Researcher: The target is a branched-chain amino acid ABC transporter from Neisseria, possibly a single domain of it: MNTYENALKQLDEIINHLRNNQSADCSKAEEQDLQTLRFKTLKRVLSPNDQASIDKIAAYYAKHITKQA

The starting minibinder is: SAANSKPLSPKERAELGEEVRRERRAIAREAEAAGITDEDRIDLMVILYLKKVMAKYSNKASEEVLDVFVAADREVEEELAAAS

Predicted complex (target, then binder):
């Protein structure tokens, strides 16, 4: 129901943060993983493992923003 | 680094869209030939193809690549649904 909307919102916030900070800390593999998760969210096919990955990524960026927001 | 990614030109967008539509149709035909009817399995095939596209266009903005991919995938899915 709102699970996919929440996941999409989280992913878009992370992606926007990376774009605005021109983060050299984000590898290409990480960027690709985020876009893959976004695709799965748009297709409404997130697994529990996918949701856990989104949660981990969101927590990491919330903790480790070392440059300006 | 992702920070140096370039946008897709209009020509590149059109070419990628055609490529994705072609391959998405091929995935559907391959799944049918293999007797794969599980939508999760077909979604996995499409996701693996997306990863190949992302790698191929690694010097381009991944968000733009995804936008073109999503549009092309949706178009083919609509075609397939209509053809039943």
């Amino acid at each position: 129901m709102n699970t996919y909307e929440n996941a999409l919102k989280q992913l878009d916030e992370i992606i926007n943060h990376l774009r605005n900070n021109q983060s050299a800390d984000c590898s290409k593999a990480e960027e690709q993983d985020l876009q893959t998760l976004r695709f799965k969210t748009l297709k409404r096919v997130l697994s529990p493992n996918d949701q856990a990955s989104i949660d981990k990524i969101a927590a990491y960026y919330a903790k480790h923003i070392t440059k300006q927001a | 680094s992702a920070a140096n990614s370039k946008p897709l030109s209009p020509k590149e967008r059109a070419e990628l869209g055609e490529e994705v539509r072609r391959e998405r149709r091929a995935i559907a035909r391959e799944a049918e030939a293999a007797g794969i009817t599980d939508e999760d399995r077909i979604d996995l095939m499409v996701i693996l193809y997306l990863k190949k596209v992302m790698a191929k266009y690694s010097n381009k903005a991944s968000e733009e690549v995804l936008d073109v991919f999503v549009a092309a995938d949706r178009e083919v899915e609509e075609e397939l649904a209509a053809a039943s």

Modeller: Every structure and binding outcome here is predicted, not measured.

Researcher: The first trial is p.Leu66His. Leu66, in the binder's third helix, rests against target Gln35, Arg38 and Phe39. Is the substitution harmful or helpful?

Modeller: Harmful, by prediction. The binder no longer has a reliable placement, so its new contacts are unknown. Polar histidine may be a poor replacement for leucine beside the ring of target Phe39.

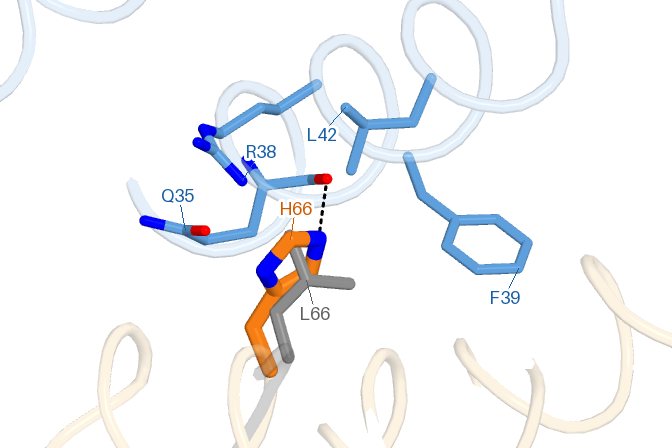
The p.Leu66His site, with the old side chain gray, the new one orange and target Gln35, Arg38, Phe39 and Leu42 blue. The close-ups each come from a single predicted structure, whose polar contacts are dashed; the text follows the consensus of the predictions, so the two can differ.

Researcher: Binder Glu63, in the same helix, forms a salt bridge with target Arg19. After p.Glu63Val, does the binder attach better than before?

Modeller: No, it is predicted to attach less well, and its position becomes uncertain. Valine cannot pair with arginine's charge, and the starting design may depend on that pairing.

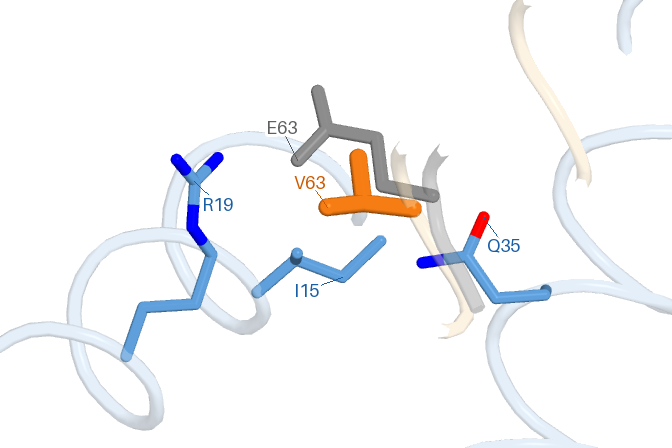
Binder p.Glu63Val beside target Ile15, Arg19 and Gln35.

Researcher: Further along that helix, binder Asp73 makes a salt bridge with target Lys43. How does p.Asp73Val change affinity?

Modeller: It probably lowers it a great deal, with no dependable complex predicted. The likely cost is the lost negative charge opposite the lysine.

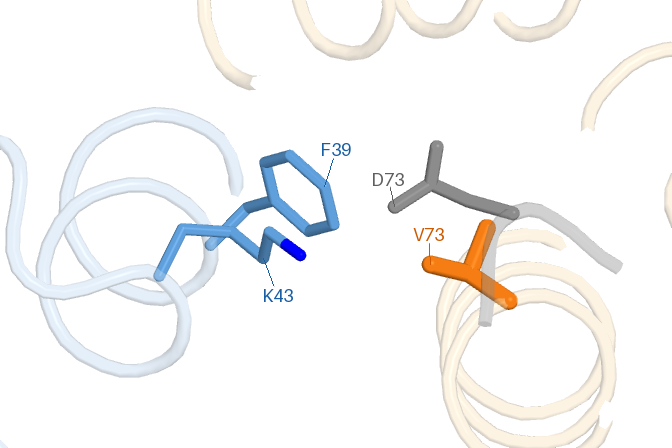
Binder p.Asp73Val with target Phe39 and Lys43.

Researcher: One turn later, binder Glu77 also pairs with target Lys43. What outcome would you anticipate from p.Glu77Trp?

Modeller: A steep decline in predicted binding, with no clear docking arrangement. Tryptophan replaces a charge with a bulky ring. Together with the previous trial, this suggests that target Lys43 is best met by both acids.

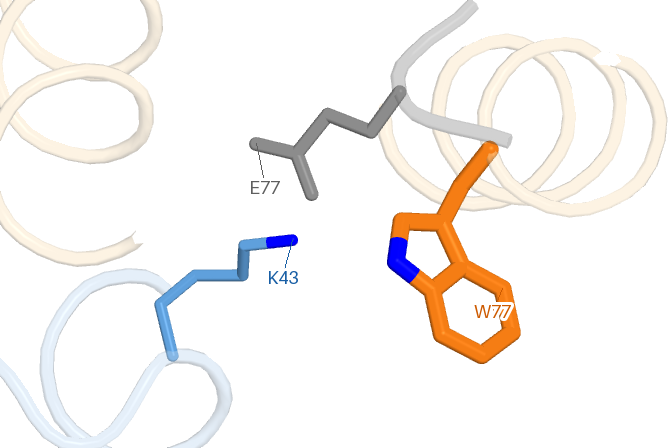
Binder p.Glu77Trp near target Lys43.

Researcher: Phe69, in the binder's third helix, lies against target Phe39. Hypothetically, would p.Phe69Met make binding worse or better?

Modeller: Much worse, in the prediction, and the methionine's contacts cannot be assigned. It is still hydrophobic, so the flat, rigid shape of phenylalanine may be what suits the target's ring.

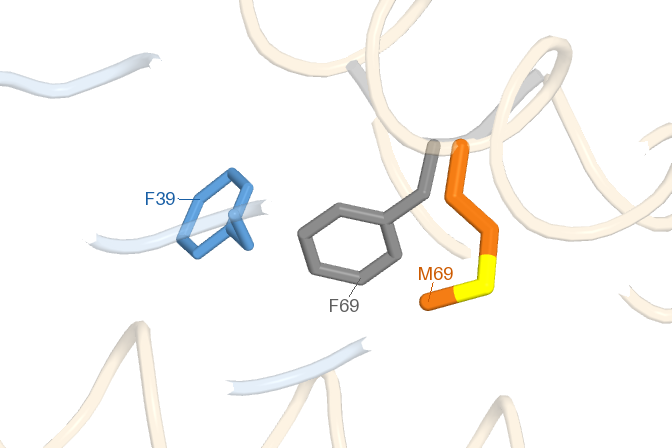
The p.Phe69Met variant laid onto the earlier design's pose, with target Phe39.

Researcher: Binder Ala3, in the opening loop, only grazes target Gln22, while binder Leu66 meets target Gln35, Arg38 and Phe39. Is p.Ala3Gly/p.Leu66Tyr harmful or helpful?

Modeller: Very harmful, apparently, and the modelled binder finds no convincing placement. Tyrosine could crowd the interface and glycine could loosen the loop, but their effects cannot be separated. The starting design remains the current lead.

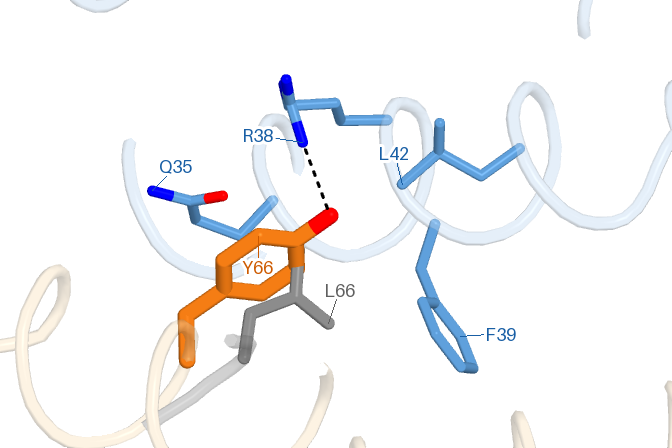
Binder p.Leu66Tyr among target Gln35, Arg38, Phe39 and Leu42.

Researcher: Met54, in the binder's second helix, touches target Gln32 and Gln35, and its backbone hydrogen-bonds to that Gln32. Does the binder attach better after p.Met54Leu?

Modeller: Yes, it is predicted to attach better, and this becomes the current lead. Leucine keeps both interactions with target Gln32 but lets go of Gln35. The contacts don't explain the gain, though a less flexible hydrophobic side chain may settle more easily.

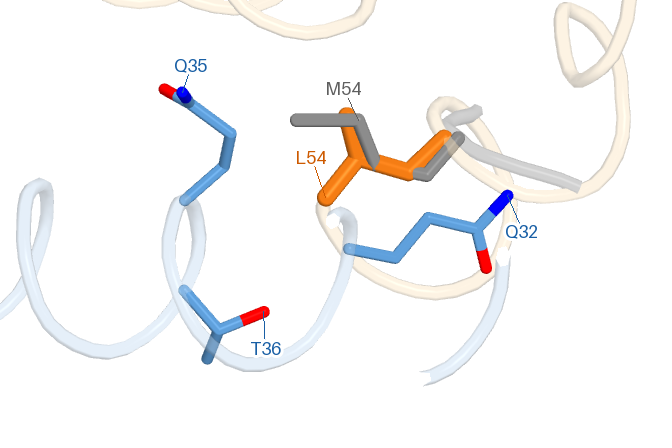
Binder p.Met54Leu with target Gln32, Gln35 and Thr36.

Researcher: Binder Leu54 now sits against target Gln32, with the backbone bond intact. How does p.Leu54Asn change affinity?

Modeller: It probably lowers it sharply, and the predicted complex is too uncertain to show contacts. Asparagine is polar and less suited to a helix than leucine or methionine, either of which could account for this. Leucine stays.

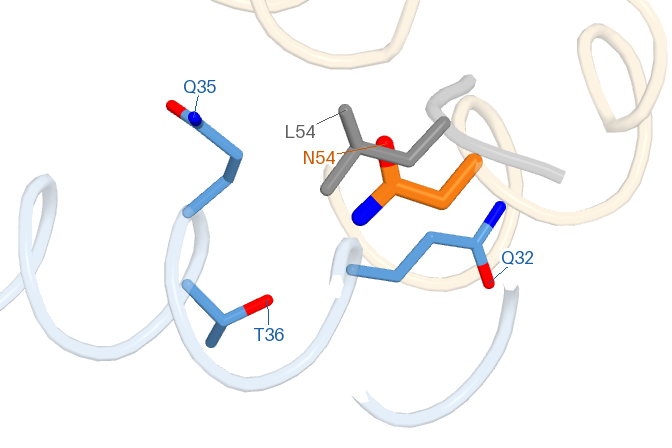
Binder p.Leu54Asn beside target Gln32, Gln35 and Thr36.

Researcher: Ala2, in the binder's opening loop, touches target Glu31. What would you anticipate from p.Ala2Met?

Modeller: An improvement in predicted binding, so it joins the current lead. Methionine reaches target Ile15 and Leu18 as well as Glu31, plausibly covering hydrophobic surface beyond alanine's reach. Binder Leu54 and Ser62 gain contact with target Gln35, while binder Lys60 and Ser62 lose hydrogen bonds to target Lys28.

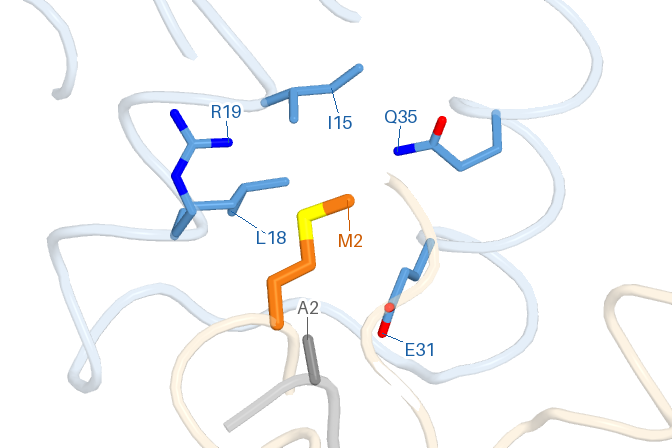
Binder p.Ala2Met with target Ile15, Leu18, Arg19, Glu31 and Gln35.

Researcher: Arg41, in the binder's second helix, has no lasting contact with the target. Would p.Arg41Glu make binding worse or better?

Modeller: Neither, by prediction, and it is not kept. Glutamate also stays clear of the target. Elsewhere, binder Asp43 gains a salt bridge to target Lys43 and binder Lys60 regains its backbone bond, but binder Met2 and Ser62 lose some packing. These shifts may cancel out.

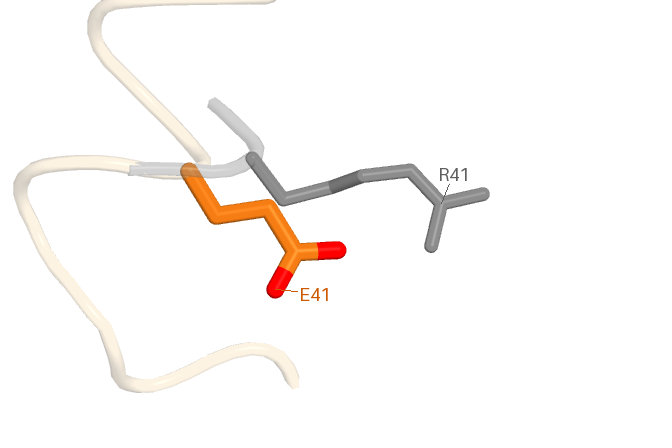
Binder p.Arg41Glu, with no target residue close enough to draw.

Researcher: Nearby, binder Asp43 leans on target Val45. Is p.Asp43Ser harmful or helpful?

Modeller: Helpful, the prediction suggests, and it is carried forward. Serine touches both Lys43 and Val45 of the target, and a small uncharged group may sit more comfortably beside valine. Binder Asp40 also reaches that valine, and binder Lys60 and Ser62 bond to target Lys28 again, although some packing against target Ile15 and Gln35 goes.

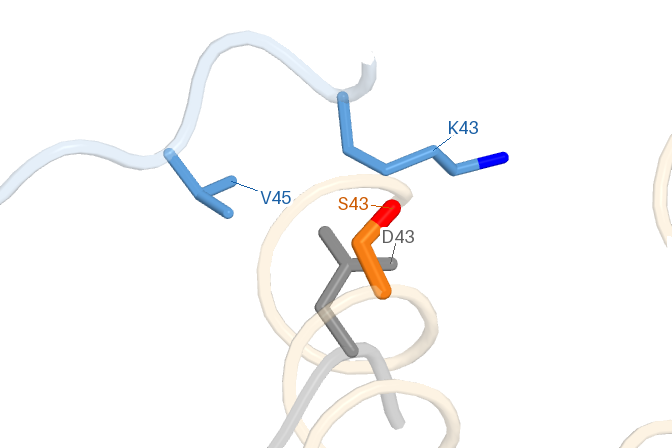
Binder p.Asp43Ser next to target Lys43 and Val45.

Researcher: In this current lead, binder Leu66 still meets target Gln35, Arg38 and Phe39. Does the binder attach better with p.Leu66His now?

Modeller: No, it is again expected to attach less well, and the current lead stands. Histidine hydrogen-bonds to target Gln35, including its backbone, and touches Arg38, but no longer reaches Phe39. The new polar bonds seem not to repay the lost hydrophobic contact.

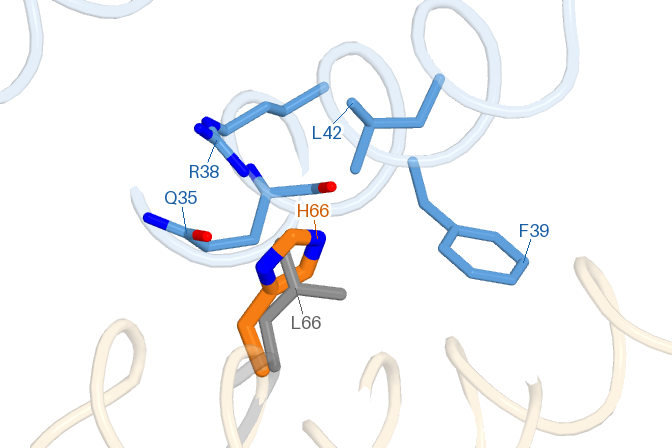
Binder p.Leu66His with target Gln35, Arg38, Phe39 and Leu42.

Researcher: Binder Glu63 still pairs with target Arg19. How does p.Glu63Val change affinity in this background?

Modeller: It probably leaves the computed affinity about unchanged, and is not adopted. Valine rests against target Arg19 without a salt bridge. The same substitution hurt the starting design, so the interface may now rely less on that charge pair.

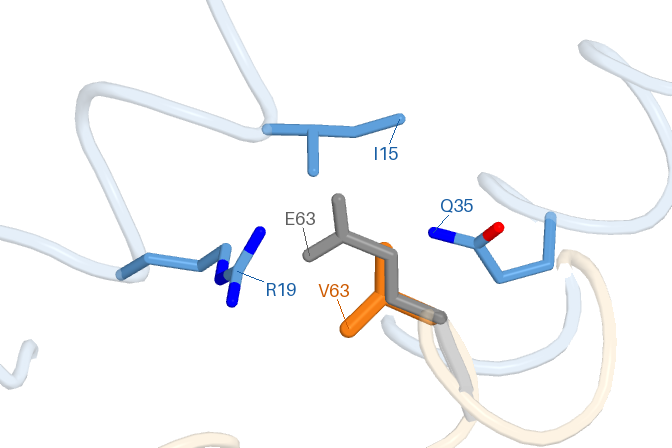
Binder p.Glu63Val near target Ile15, Arg19 and Gln35.

Researcher: Ser62, early in the binder's third helix, hydrogen-bonds to target Lys28 and Glu31 and nestles against the latter. What would you anticipate from p.Ser62Gln?

Modeller: A large decline in modelled binding. Glutamine touches target Glu31 but makes neither bond. Binder Met2 also loses target Leu18 and Glu31, and binder Ser5 loses target Lys28. The longer side chain may overshoot its partners and displace the opening loop.

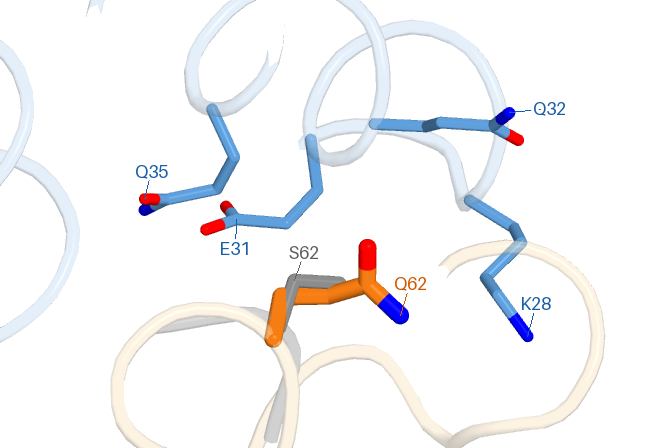
Binder p.Ser62Gln among target Lys28, Glu31, Gln32 and Gln35.

Researcher: Back at binder Glu63, the partner of target Arg19, would p.Glu63Ile make binding worse or better?

Modeller: Worse, as modelled. Isoleucine touches target Ile15 instead, and the binder shifts. Its second helix gains backbone bonds to target Lys28 and Gln32, but its Met2 and Ser5 lose contacts. Since this background tolerates valine, lost charge alone is an unlikely cause; isoleucine's extra bulk may favor a poorer arrangement.

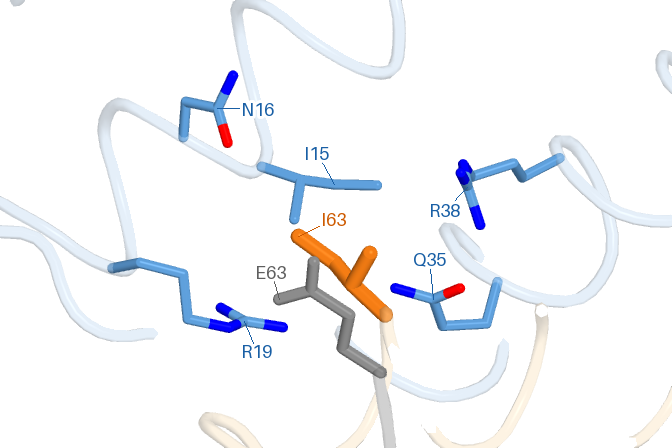
Binder p.Glu63Ile with target Ile15, Asn16, Arg19, Gln35 and Arg38.

Researcher: Ala55, in the binder's second helix, just brushes target Gln32. Is p.Ala55Asn harmful or helpful?

Modeller: Strongly harmful, by prediction. Asparagine makes equally slight contact, and binder Asp40 loses target Val45, which hardly explains so large a drop. Replacing helix-favoring alanine may unsettle the binder itself.

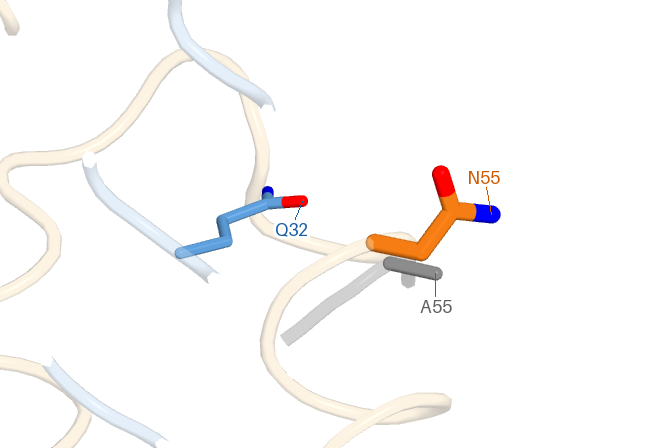
Binder p.Ala55Asn beside target Gln32.

Researcher: Ser5, in the binder's opening loop, hydrogen-bonds to target Lys28. How does p.Ser5Lys change affinity?

Modeller: It probably lowers it, going by the prediction. Lysine forms a salt bridge with target Glu31, but the serine's bond disappears, as do the backbone bonds from binder Ser58 to target Lys28 and binder Leu54 to target Gln32. The new charge pair seems to cost more than it brings.

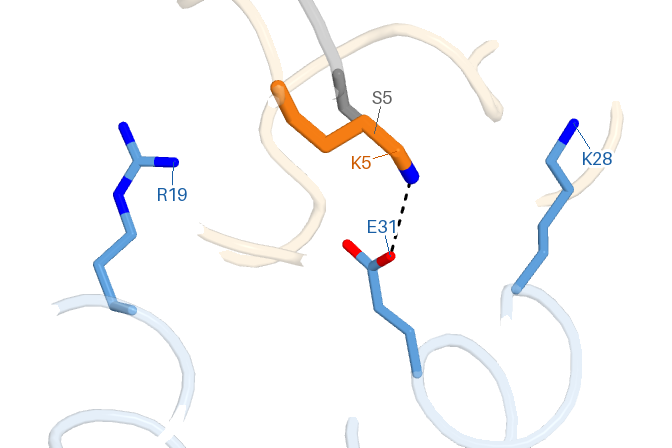
Binder p.Ser5Lys near target Arg19, Lys28 and Glu31.

Researcher: Leu50, in the binder's second helix, touches target Phe39, and binder Leu66 touches target Gln35, Arg38 and Phe39. What would you anticipate from p.Leu50Phe/p.Leu66His?

Modeller: An improvement in predicted binding, and both enter the current lead. Phenylalanine spans target Gln35, Thr36 and Phe39, while histidine lies against target Gln35 and Arg38. Histidine alone hurt this same background, so phenylalanine appears to make the difference, perhaps by covering more of the target helix. Whether it would do better with binder Leu66 retained is untested.

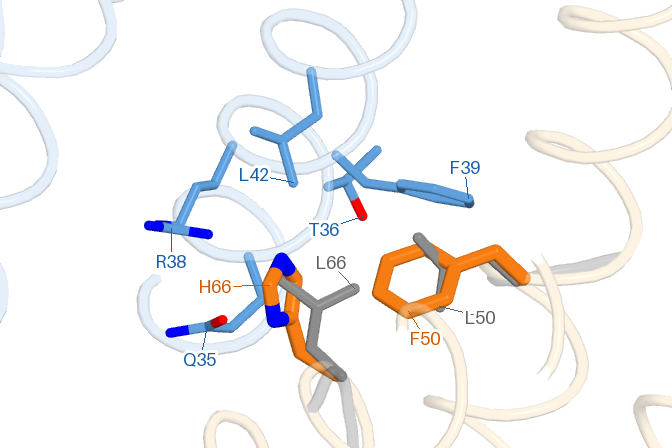
Binder p.Leu50Phe/p.Leu66His with target Gln35, Thr36, Arg38, Phe39 and Leu42.

Researcher: Leu48, in the binder's second helix, makes no consistent target contact. Hypothetically, would p.Leu48Asp make binding worse or better?

Modeller: Neither, as computed, so it is left out. Aspartate does not engage the target either. Contacts change elsewhere, including a new salt bridge from binder Asp67 to target Arg38 and lost packing between binder Asp73 and target Phe39, with no evident net benefit.

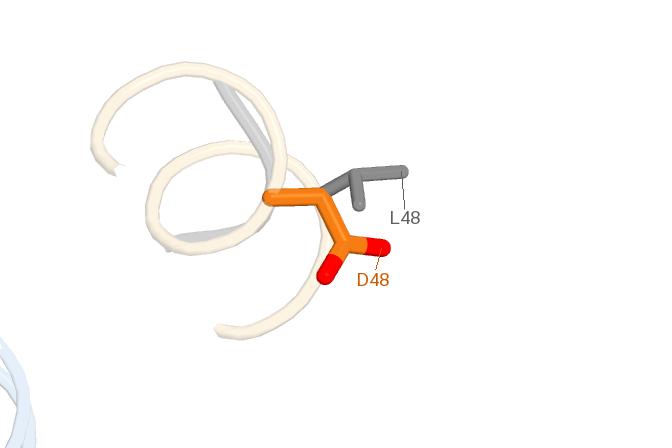
Binder p.Leu48Asp, with no target residue near enough to show.

Researcher: Which design is best overall?

Modeller: The one carrying p.Ala2Met/p.Asp43Ser/p.Leu50Phe/p.Met54Leu/p.Leu66His. It is predicted to bind far better than the start, with a confidently modelled interface.

Its sequence is: SMANSKPLSPKERAELGEEVRRERRAIAREAEAAGITDEDRISLMVILYFKKVLAKYSNKASEEVHDVFVAADREVEEELAAAS

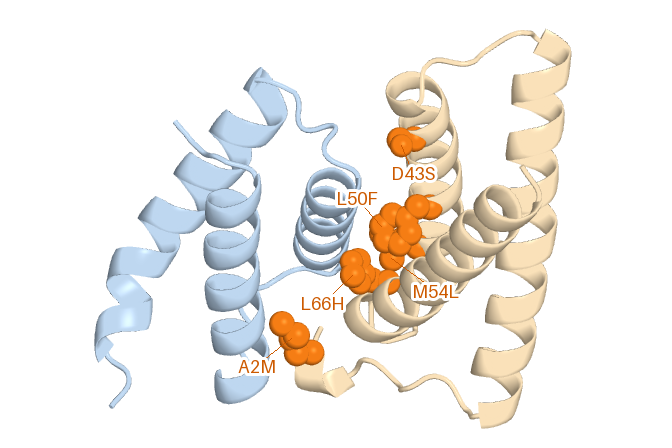
The whole final complex, with the target pale blue, the binder pale orange and side chains that differ from the start as orange spheres.

Researcher: What does this target want from a binder?

Modeller: The predictions favor a hydrophobic cradle around target Phe39, built from binder Val46, Ile47, Phe50, Phe69 and Val70, with aromatic rings at 50 and 69. On one side, they favor acids at binder positions 73 and 77 to meet target Lys43, and serine over aspartate at binder position 43. On the other, they favor small hydrogen-bonding side chains at binder positions 5 and 62, near target Lys28 and Glu31, along with binder Met2 reaching target Leu18 and binder Leu54 against target Gln32. Glutamate is the safest choice at binder position 63, opposite target Arg19, though valine is tolerated in one background.

They disfavor removing either acid facing target Lys43, asparagine at binder positions 54 or 55, and the longer side chains tried at 5 and 62. Histidine at binder position 66 fares well only alongside Phe50. An added salt bridge or hydrogen bond is no promise of better predicted binding, especially when it costs existing contacts around target Phe39 or Lys28.